Designing a minibinder against CsgC

The target is the curli assembly protein CsgC from Paracoccaceae.

Target sequence: MPSCAKLGTGVLAGLIAGTVACADDSPVSTIELTRLDGALRIEGFVSGGTGEATARLEIQHSGSGGNMTTRQARTLMLQQGARFSVASTQINFDTTSTLAVDLVVEAADGIVAHSQTRITREAD

Starting binder sequence: MEIIIDGDFNEVEIIVKLGKKKFKIKLKNKDKGKPKTVKLKFPKDDDNPKESIEKVPGVEVEFEELN

Predicted complex (target, then binder):
Amino acid sequence: MPSCAKLGTGVLAGLIAGTVACADDSPVSTIELTRLDGALRIEGFVSGGTGEATARLEIQHSGSGGNMTTRQARTLMLQQGARFSVASTQINFDTTSTLAVDLVVEAADGIVAHSQTRITREAD
Amino acid sequence: MEIIIDGDFNEVEIIVKLGKKKFKIKLKNKDKGKPKTVKLKFPKDDDNPKESIEKVPGVEVEFEELN
């Protein structure tokens, strides 16, 4: 099935706003974290939707080697059935490290997808 | 401190604090639609990281010290 919105394609006129969303499929953003040997790989993905959007991935990292903020941006032409990656980031990661990751997908009309994840090392 | 940026990107901005100094590094992918791998190794002290930034074909690096 190319999109879950196709199950609703026969929806009556009473769901006009939802009908547009089904036809254009709202994009879904995902943050994946993979632990490696002494490191962490952070990947952002966007799937679904249509048209031009900008994916912005912000990573805030604090650790024994210092503090770092990265901001990545990628302009995408979203397509139903397609999955795009925002560039993956690999960082050194130790027992004192903290991480905050924010992935925002923005089209002309504003934010259309948003994902967040955090890692804290203190008594949280 | 080491960071690896891998994949399709238009632009990456990295702000890093090393000791008393802050640095801003901007990576611009000039080969639109072509994935790139950029490795950055930052010294643990106040050393200037500019010479430690690996050169990658098609990736323009802008470097600025923010103190």
């Amino acid at each position: 099935m190319p999109s879950c919105a196709k199950l609703g394609t026969g929806v009556l006129a009473g769901l006009i706003a939802g009908t547009v969303a089904c036809a254009d499929d709202s994009p879904v953003s995902t943050i994946e974290l993979t632990r490696l040997d002494g490191a962490l790989r952070i990947e952002g993905f966007v799937s679904g939707g249509t048209g031009e959007a900008t994916a912005r991935l912000e990573i805030q990292h604090s650790g024994s080697g210092g503090n770092m903020t990265t901001r990545q941006a990628r302009t995408l032409m979203l397509q139903q059935g397609a999955r795009f990656s925002v560039a993956s980031t690999q960082i050194n990661f130790d027992t004192t490290s903290t991480l905050a990751v924010d992935l925002v997908v923005e089209a002309a009309d504003g934010i259309v997808a948003h994902s967040q994840t955090r890692i804290t090392r203190e008594a949280d | 401190m080491e960071i690896i940026i891998d994949g399709d990107f238009n632009e990456v901005e990295i702000i890093v604090k090393l000791g008393k100094k802050k640095f801003k590094i901007k990576l611009k992918n000039k080969d639109k639609g072509k994935p790139k791998t950029v490795k950055l190794k930052f010294p643990k002290d106040d050393d200037n990281p500019k010479e430690s930034i690996e050169k990658v074909p098609g990736v323009e690096v802008e470097f600025e010290e923010l103190n």

Every structure and outcome here is a computer prediction, untested by experiment.

1. What happens when the binder takes D6->K and D8->K together? D6 makes backbone hydrogen bonds with the target's S88, while D8 lies against the target's R74 and forms a salt bridge with it. The modelled interface deteriorates, and the starting design remains the running best. The variant cannot be placed reliably. Lysine at position 8 probably repels the arginine that aspartate attracted, though the two mutations are not tested separately.

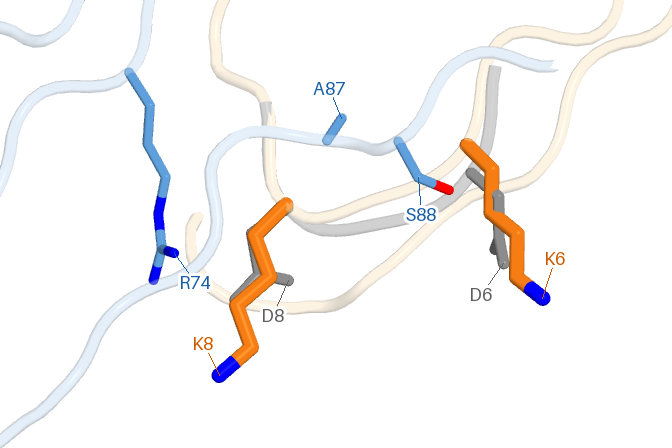
D6->K and D8->K near the target's R74, A87 and S88, with old side chains gray, new ones orange and target residues blue. The close-ups each come from a single predicted structure, whose polar contacts are dashed; the text goes by what most predictions agree on, which may be fewer bonds.

2. How does the binder respond to M1->F? M1 begins its first strand and rests against the target's G66 and M68. This design is predicted to bind more weakly. Its position on the target becomes uncertain, perhaps because a rigid ring cannot adapt to this spot as flexible methionine can.

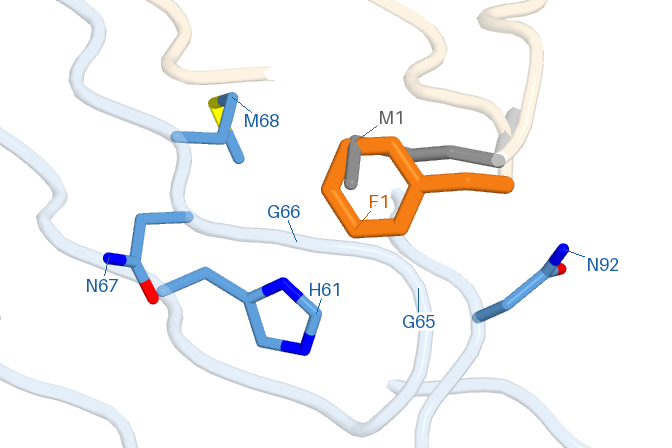
M1->F beside the target's G65 to M68, with H61 and N92.

3. What does E13->Y do in the binder's second strand? E13 pairs its backbone with the target's R71 and also makes a salt bridge to that arginine. The modelled interface deteriorates. No dependable binding arrangement emerges. Tyrosine lacks a negative charge, so losing the salt bridge is a likely cause.

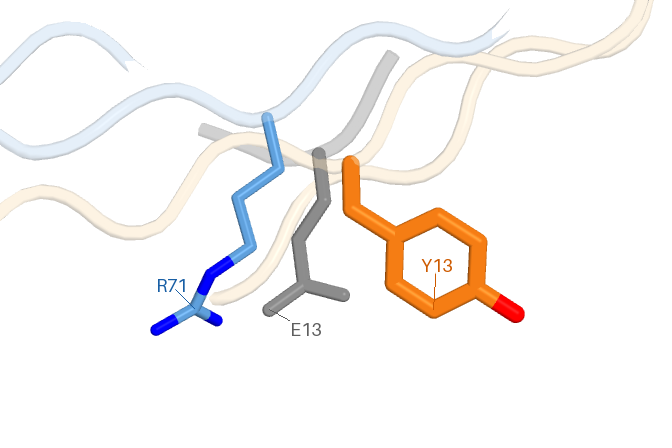
E13->Y next to the target's R71.

4. How do I4->H and F42->V fare as a pair? The binder's I4 meets the target's Q90 through both backbone hydrogen bonding and side-chain packing; F42, in the fourth strand, has no lasting contact with the target. Weaker binding is predicted, with no trustworthy placement. Histidine may fit poorly beside Q90, or the smaller valine may loosen the binder's own fold, and this design cannot distinguish the two.

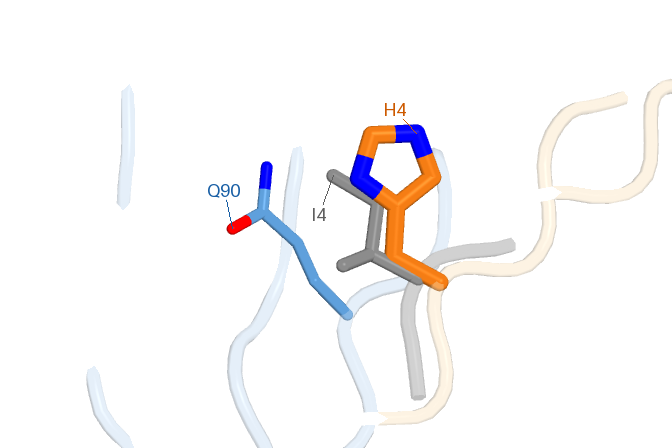
I4->H next to the target's Q90.

5. What follows from combining I5->R with E11->S? The binder's I5 leans on the target's T89, and E11 pairs with the target's A73 through its backbone. The modelled interface deteriorates, leaving the shape of the complex in doubt. Serine could in principle keep the backbone pairing, so a long, charged arginine in a hydrophobic position is the more obvious suspect, although either mutation could contribute.

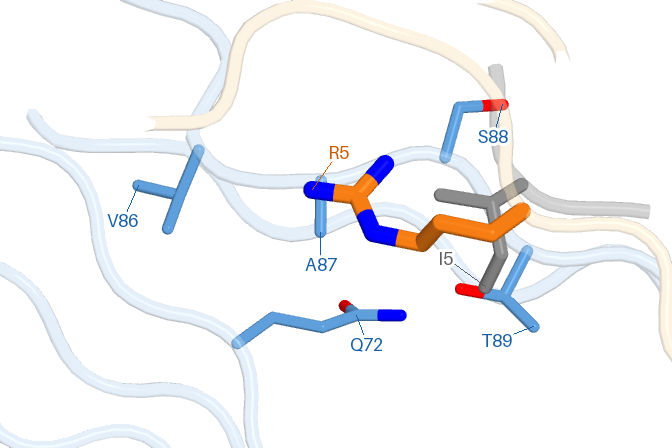
I5->R among the target's Q72 and V86 to T89.

6. What about E2->L together with L18->I? The binder's E2 only brushes the target's Q90, I91 and N92, and L18, in the second strand, makes no consistent contact. The binder is predicted to bind more weakly and finds no convincing position. Such sparse contacts do not explain the result.

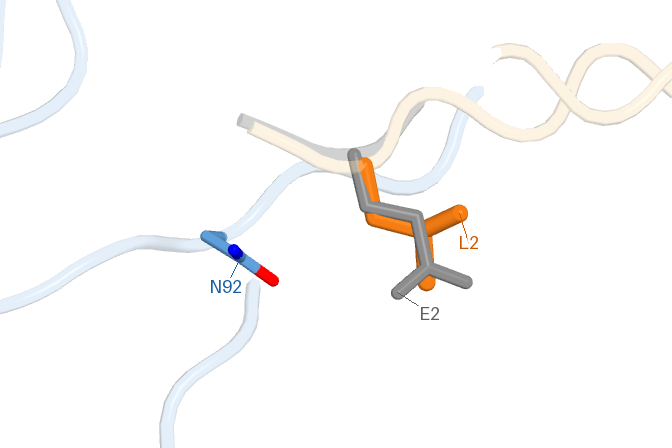
E2->L near the target's N92.

7. What is the effect of I4->S alone? The isoleucine lies against the target's Q90 while its backbone hydrogen bonds to the same residue. The modelled interface is about as good as before, so the starting design is kept. S4 retains the backbone pairing but not the packing. The binder's M1 gains contact with the target's N67, while I5 leaves the target's T89 and D6 loses one bond to its S88. In this design, the backbone at position 4 seems to matter more than the side chain.

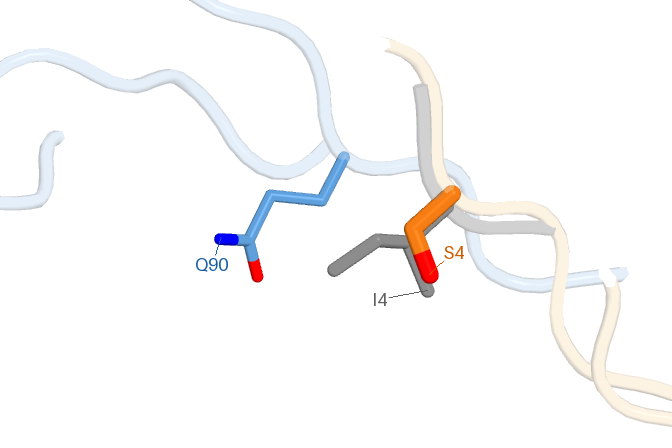
I4->S beside the target's Q90.

8. How does the binder take I5->H as a single mutation? Here again the original isoleucine touches the target's T89. The prediction is for weaker binding, and the binder's placement is unresolved. Along with the arginine in design 5, this suggests that position 5 accommodates larger, polar side chains poorly, whether at the interface or within the binder's fold.

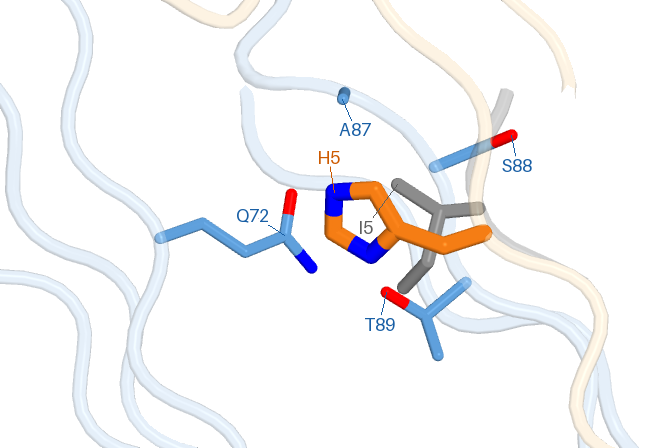
I5->H superposed near the target's Q72, A87, S88 and T89.

9. What changes with N10->D? N10, at the start of the binder's second strand, pairs with the backbone of the target's A73 and hydrogen bonds to the backbone of T75. The modelled interface improves, and this design becomes the running best. D10 keeps both interactions, adds another hydrogen bond to T75 and settles against the target's R74. A carboxylate probably suits this spot because it accepts hydrogen bonds well and sits beside a positive charge. The binder's I5 loses touch with the target's T89, so that particular contact appears dispensable.

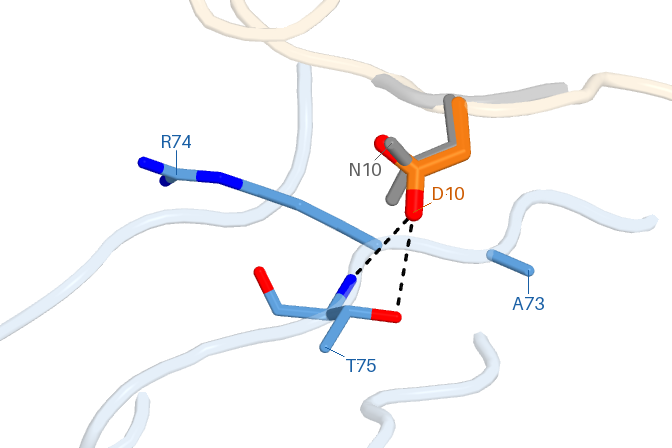
N10->D alongside the target's A73, R74 and T75.

10. With D10 in place, what do E2->D and D6->T bring? In the running best, the binder's E2 makes backbone hydrogen bonds with the target's N92, and D6 pairs with the target's S88. The new design is predicted to bind much more tightly and takes over as the running best, carrying both mutations forward.

D2 and T6 keep the same bonds as their predecessors, and the differences lie elsewhere. The backbones of the binder's D8 and E13 gain hydrogen bonds to the target's R74 and T70 respectively, and D10 presses against A73. The binder's M1 parts from the target's G65, and I3 from M68 and T89. Threonine favors strand geometry and may help align the paired strands, but neither mutation can be credited alone.

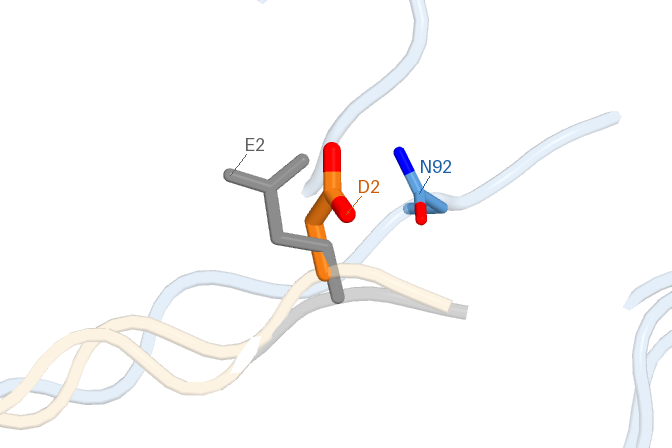
E2->D beside the target's N92.

11. What does I4->T do to this running best? I4 still pairs with the target's Q90 and lies against it. The modelled interface deteriorates sharply. T4 keeps only the backbone pairing, and despite some new packing elsewhere, the binder's D2 loses a bond to the target's N92 and E13 loses its bond to T70. Serine gave up the same Q90 packing harmlessly in design 7, so that loss is an incomplete explanation; the cost may depend on the surrounding sequence.

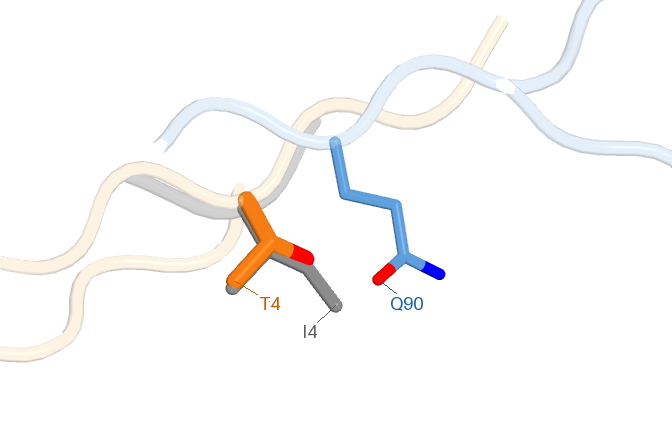
I4->T against the target's Q90.

12. How do M1->Q and I3->Y act together? The binder's M1 spans the target's G66, N67 and M68, while I3 contacts the target's I91. Far weaker binding is predicted. The binder shifts: Q1 merely grazes the target's D124, and Y3 lies against its R35 and F93. The binder's D8 loses its backbone bond to the target's R74, and D10 comes away from A73. A polar amide and a bulky ring plausibly disrupt the hydrophobic fit here, though their separate effects are unknown.

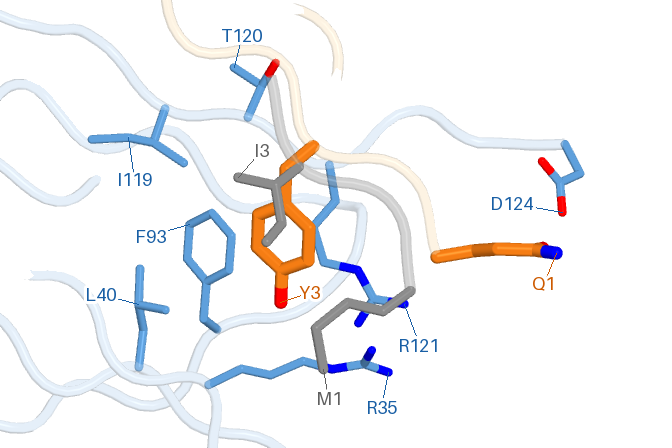
M1->Q and I3->Y in superposed designs, with the target's R35, F93, D124 and nearby residues.

13. What comes of I15->V? The binder's I15 meets the target's T69 through backbone hydrogen bonding. The modelled interface is essentially unchanged, and the running best keeps its isoleucine. V15 makes the same pairing, probably because both branched residues suit a strand and the contact does not involve the side chain.

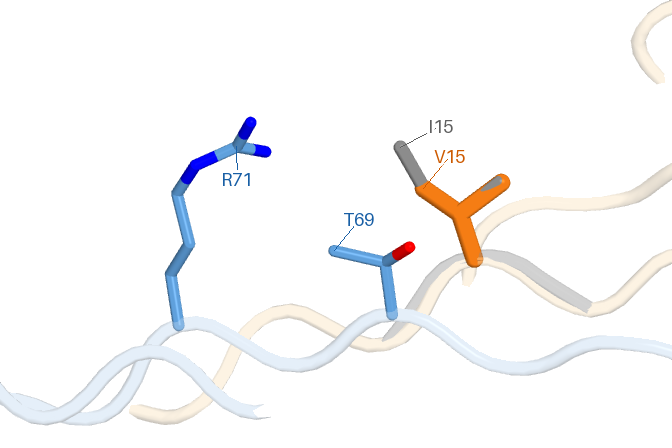
I15->V near the target's T69 and R71.

14. What is the result of I3->Q with V12->I? The binder's I3 sits against the target's I91, and V12 against its Q72. This design is predicted to bind much more weakly. I12 still touches Q72, while Q3 reaches the target's M68, T89 and I91 and hydrogen bonds to T70. The binder's M1 and I5 also gain contacts, but I4 loses its packing with the target's Q90 and E13 its bond to T70. Burying a polar amide among hydrophobic residues may cost more than the new contacts return, although the larger I12 could share responsibility.

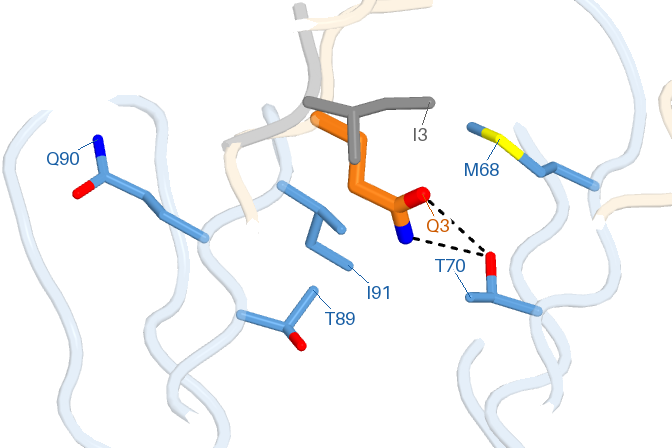
I3->Q among the target's M68, T70, T89, Q90 and I91.

15. How does I14->A play out? I14, in the binder's second strand, rests on the target's M68. The modelled interface deteriorates. A14 makes only glancing contact with the target's T69 and T70; the binder's I3 now touches M68, and E13 loses its bond to T70. Alanine is probably too small to fill the hydrophobic space that isoleucine occupied.

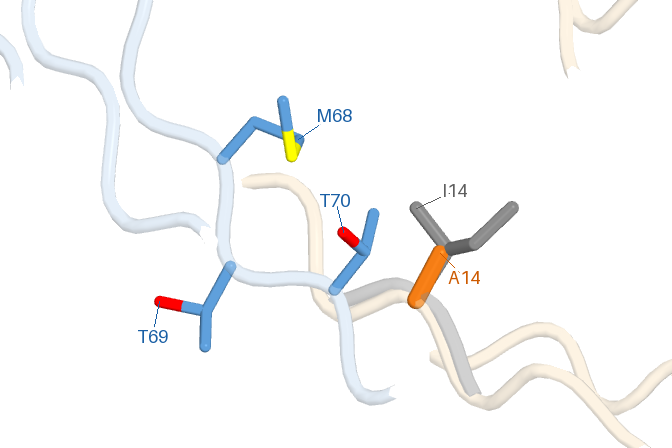
I14->A beside the target's M68, T69 and T70.

16. What happens with K32->E? K32 lies in a binder loop, its positive charge close to that of the target's R74. Predicted binding is far weaker. E32 forms no stable contact with R74 or any other target residue. The binder's I3 and I14 gain some packing, but D2 and E13 lose bonds to the target's N92 and T70, and D10 loses packing with A73. These contacts do not reveal the cause; one possibility is that the lysine helps balance the binder's own acidic D8 and D10.

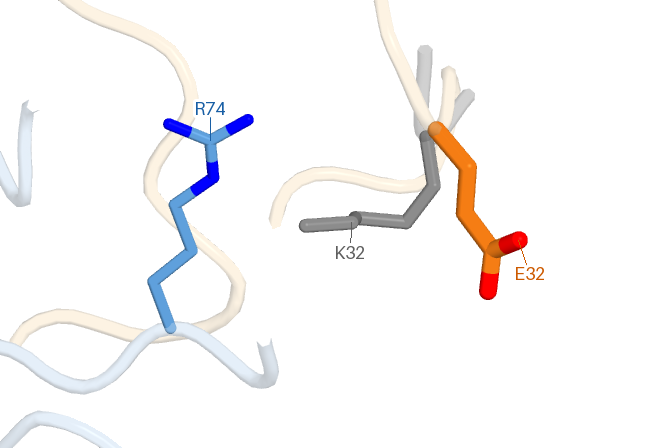
K32->E near the target's R74.

The best design overall is design 10, which carries E2->D, D6->T and N10->D. It is predicted to bind much more tightly than the starting design, and its interface is modelled with confidence.

Final binder sequence: MDIIITGDFDEVEIIVKLGKKKFKIKLKNKDKGKPKTVKLKFPKDDDNPKESIEKVPGVEVEFEELN

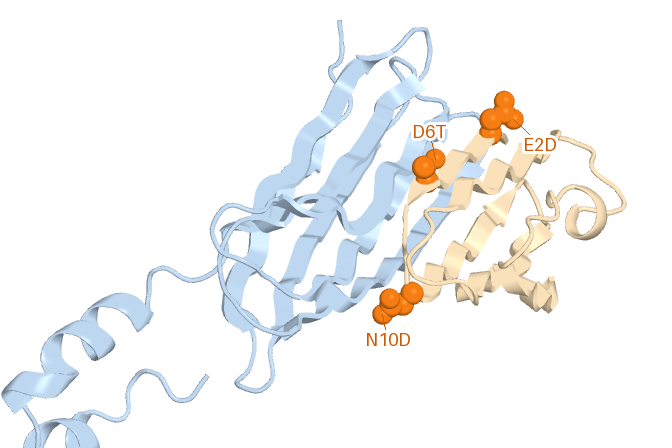
The final complex, with the target pale blue, the binder pale orange and the side chains that differ from the start as orange spheres.

What does this target want from a binder? The predictions favor backbone pairing along two target strands: binder positions 2, 4 and 6 with the target's N92, Q90 and S88, and positions 10, 11, 13, 15 and 17 with its A73, R71, T69 and N67. They favor acidic side chains near the target's arginines, with the binder's D8 and D10 by R74 and E13 by R71. Hydrophobic side chains are preferred at the binder's M1 and I14, against the target's M68, and at I3, against I91, with I4 and V12 resting on Q90 and Q72. D2 and T6 are favored as a pair, and position 15 accepts isoleucine or valine.

The predictions argue against aromatic rings at binder positions 1 and 13, large polar residues at 5, threonine at 4 and alanine at 14. Designs with lysines at 6 and 8, or with tyrosine or glutamine at 3, also fare poorly, though those mutations come only in pairs. K32 is better kept than reversed in charge, despite its closeness to the target's R74.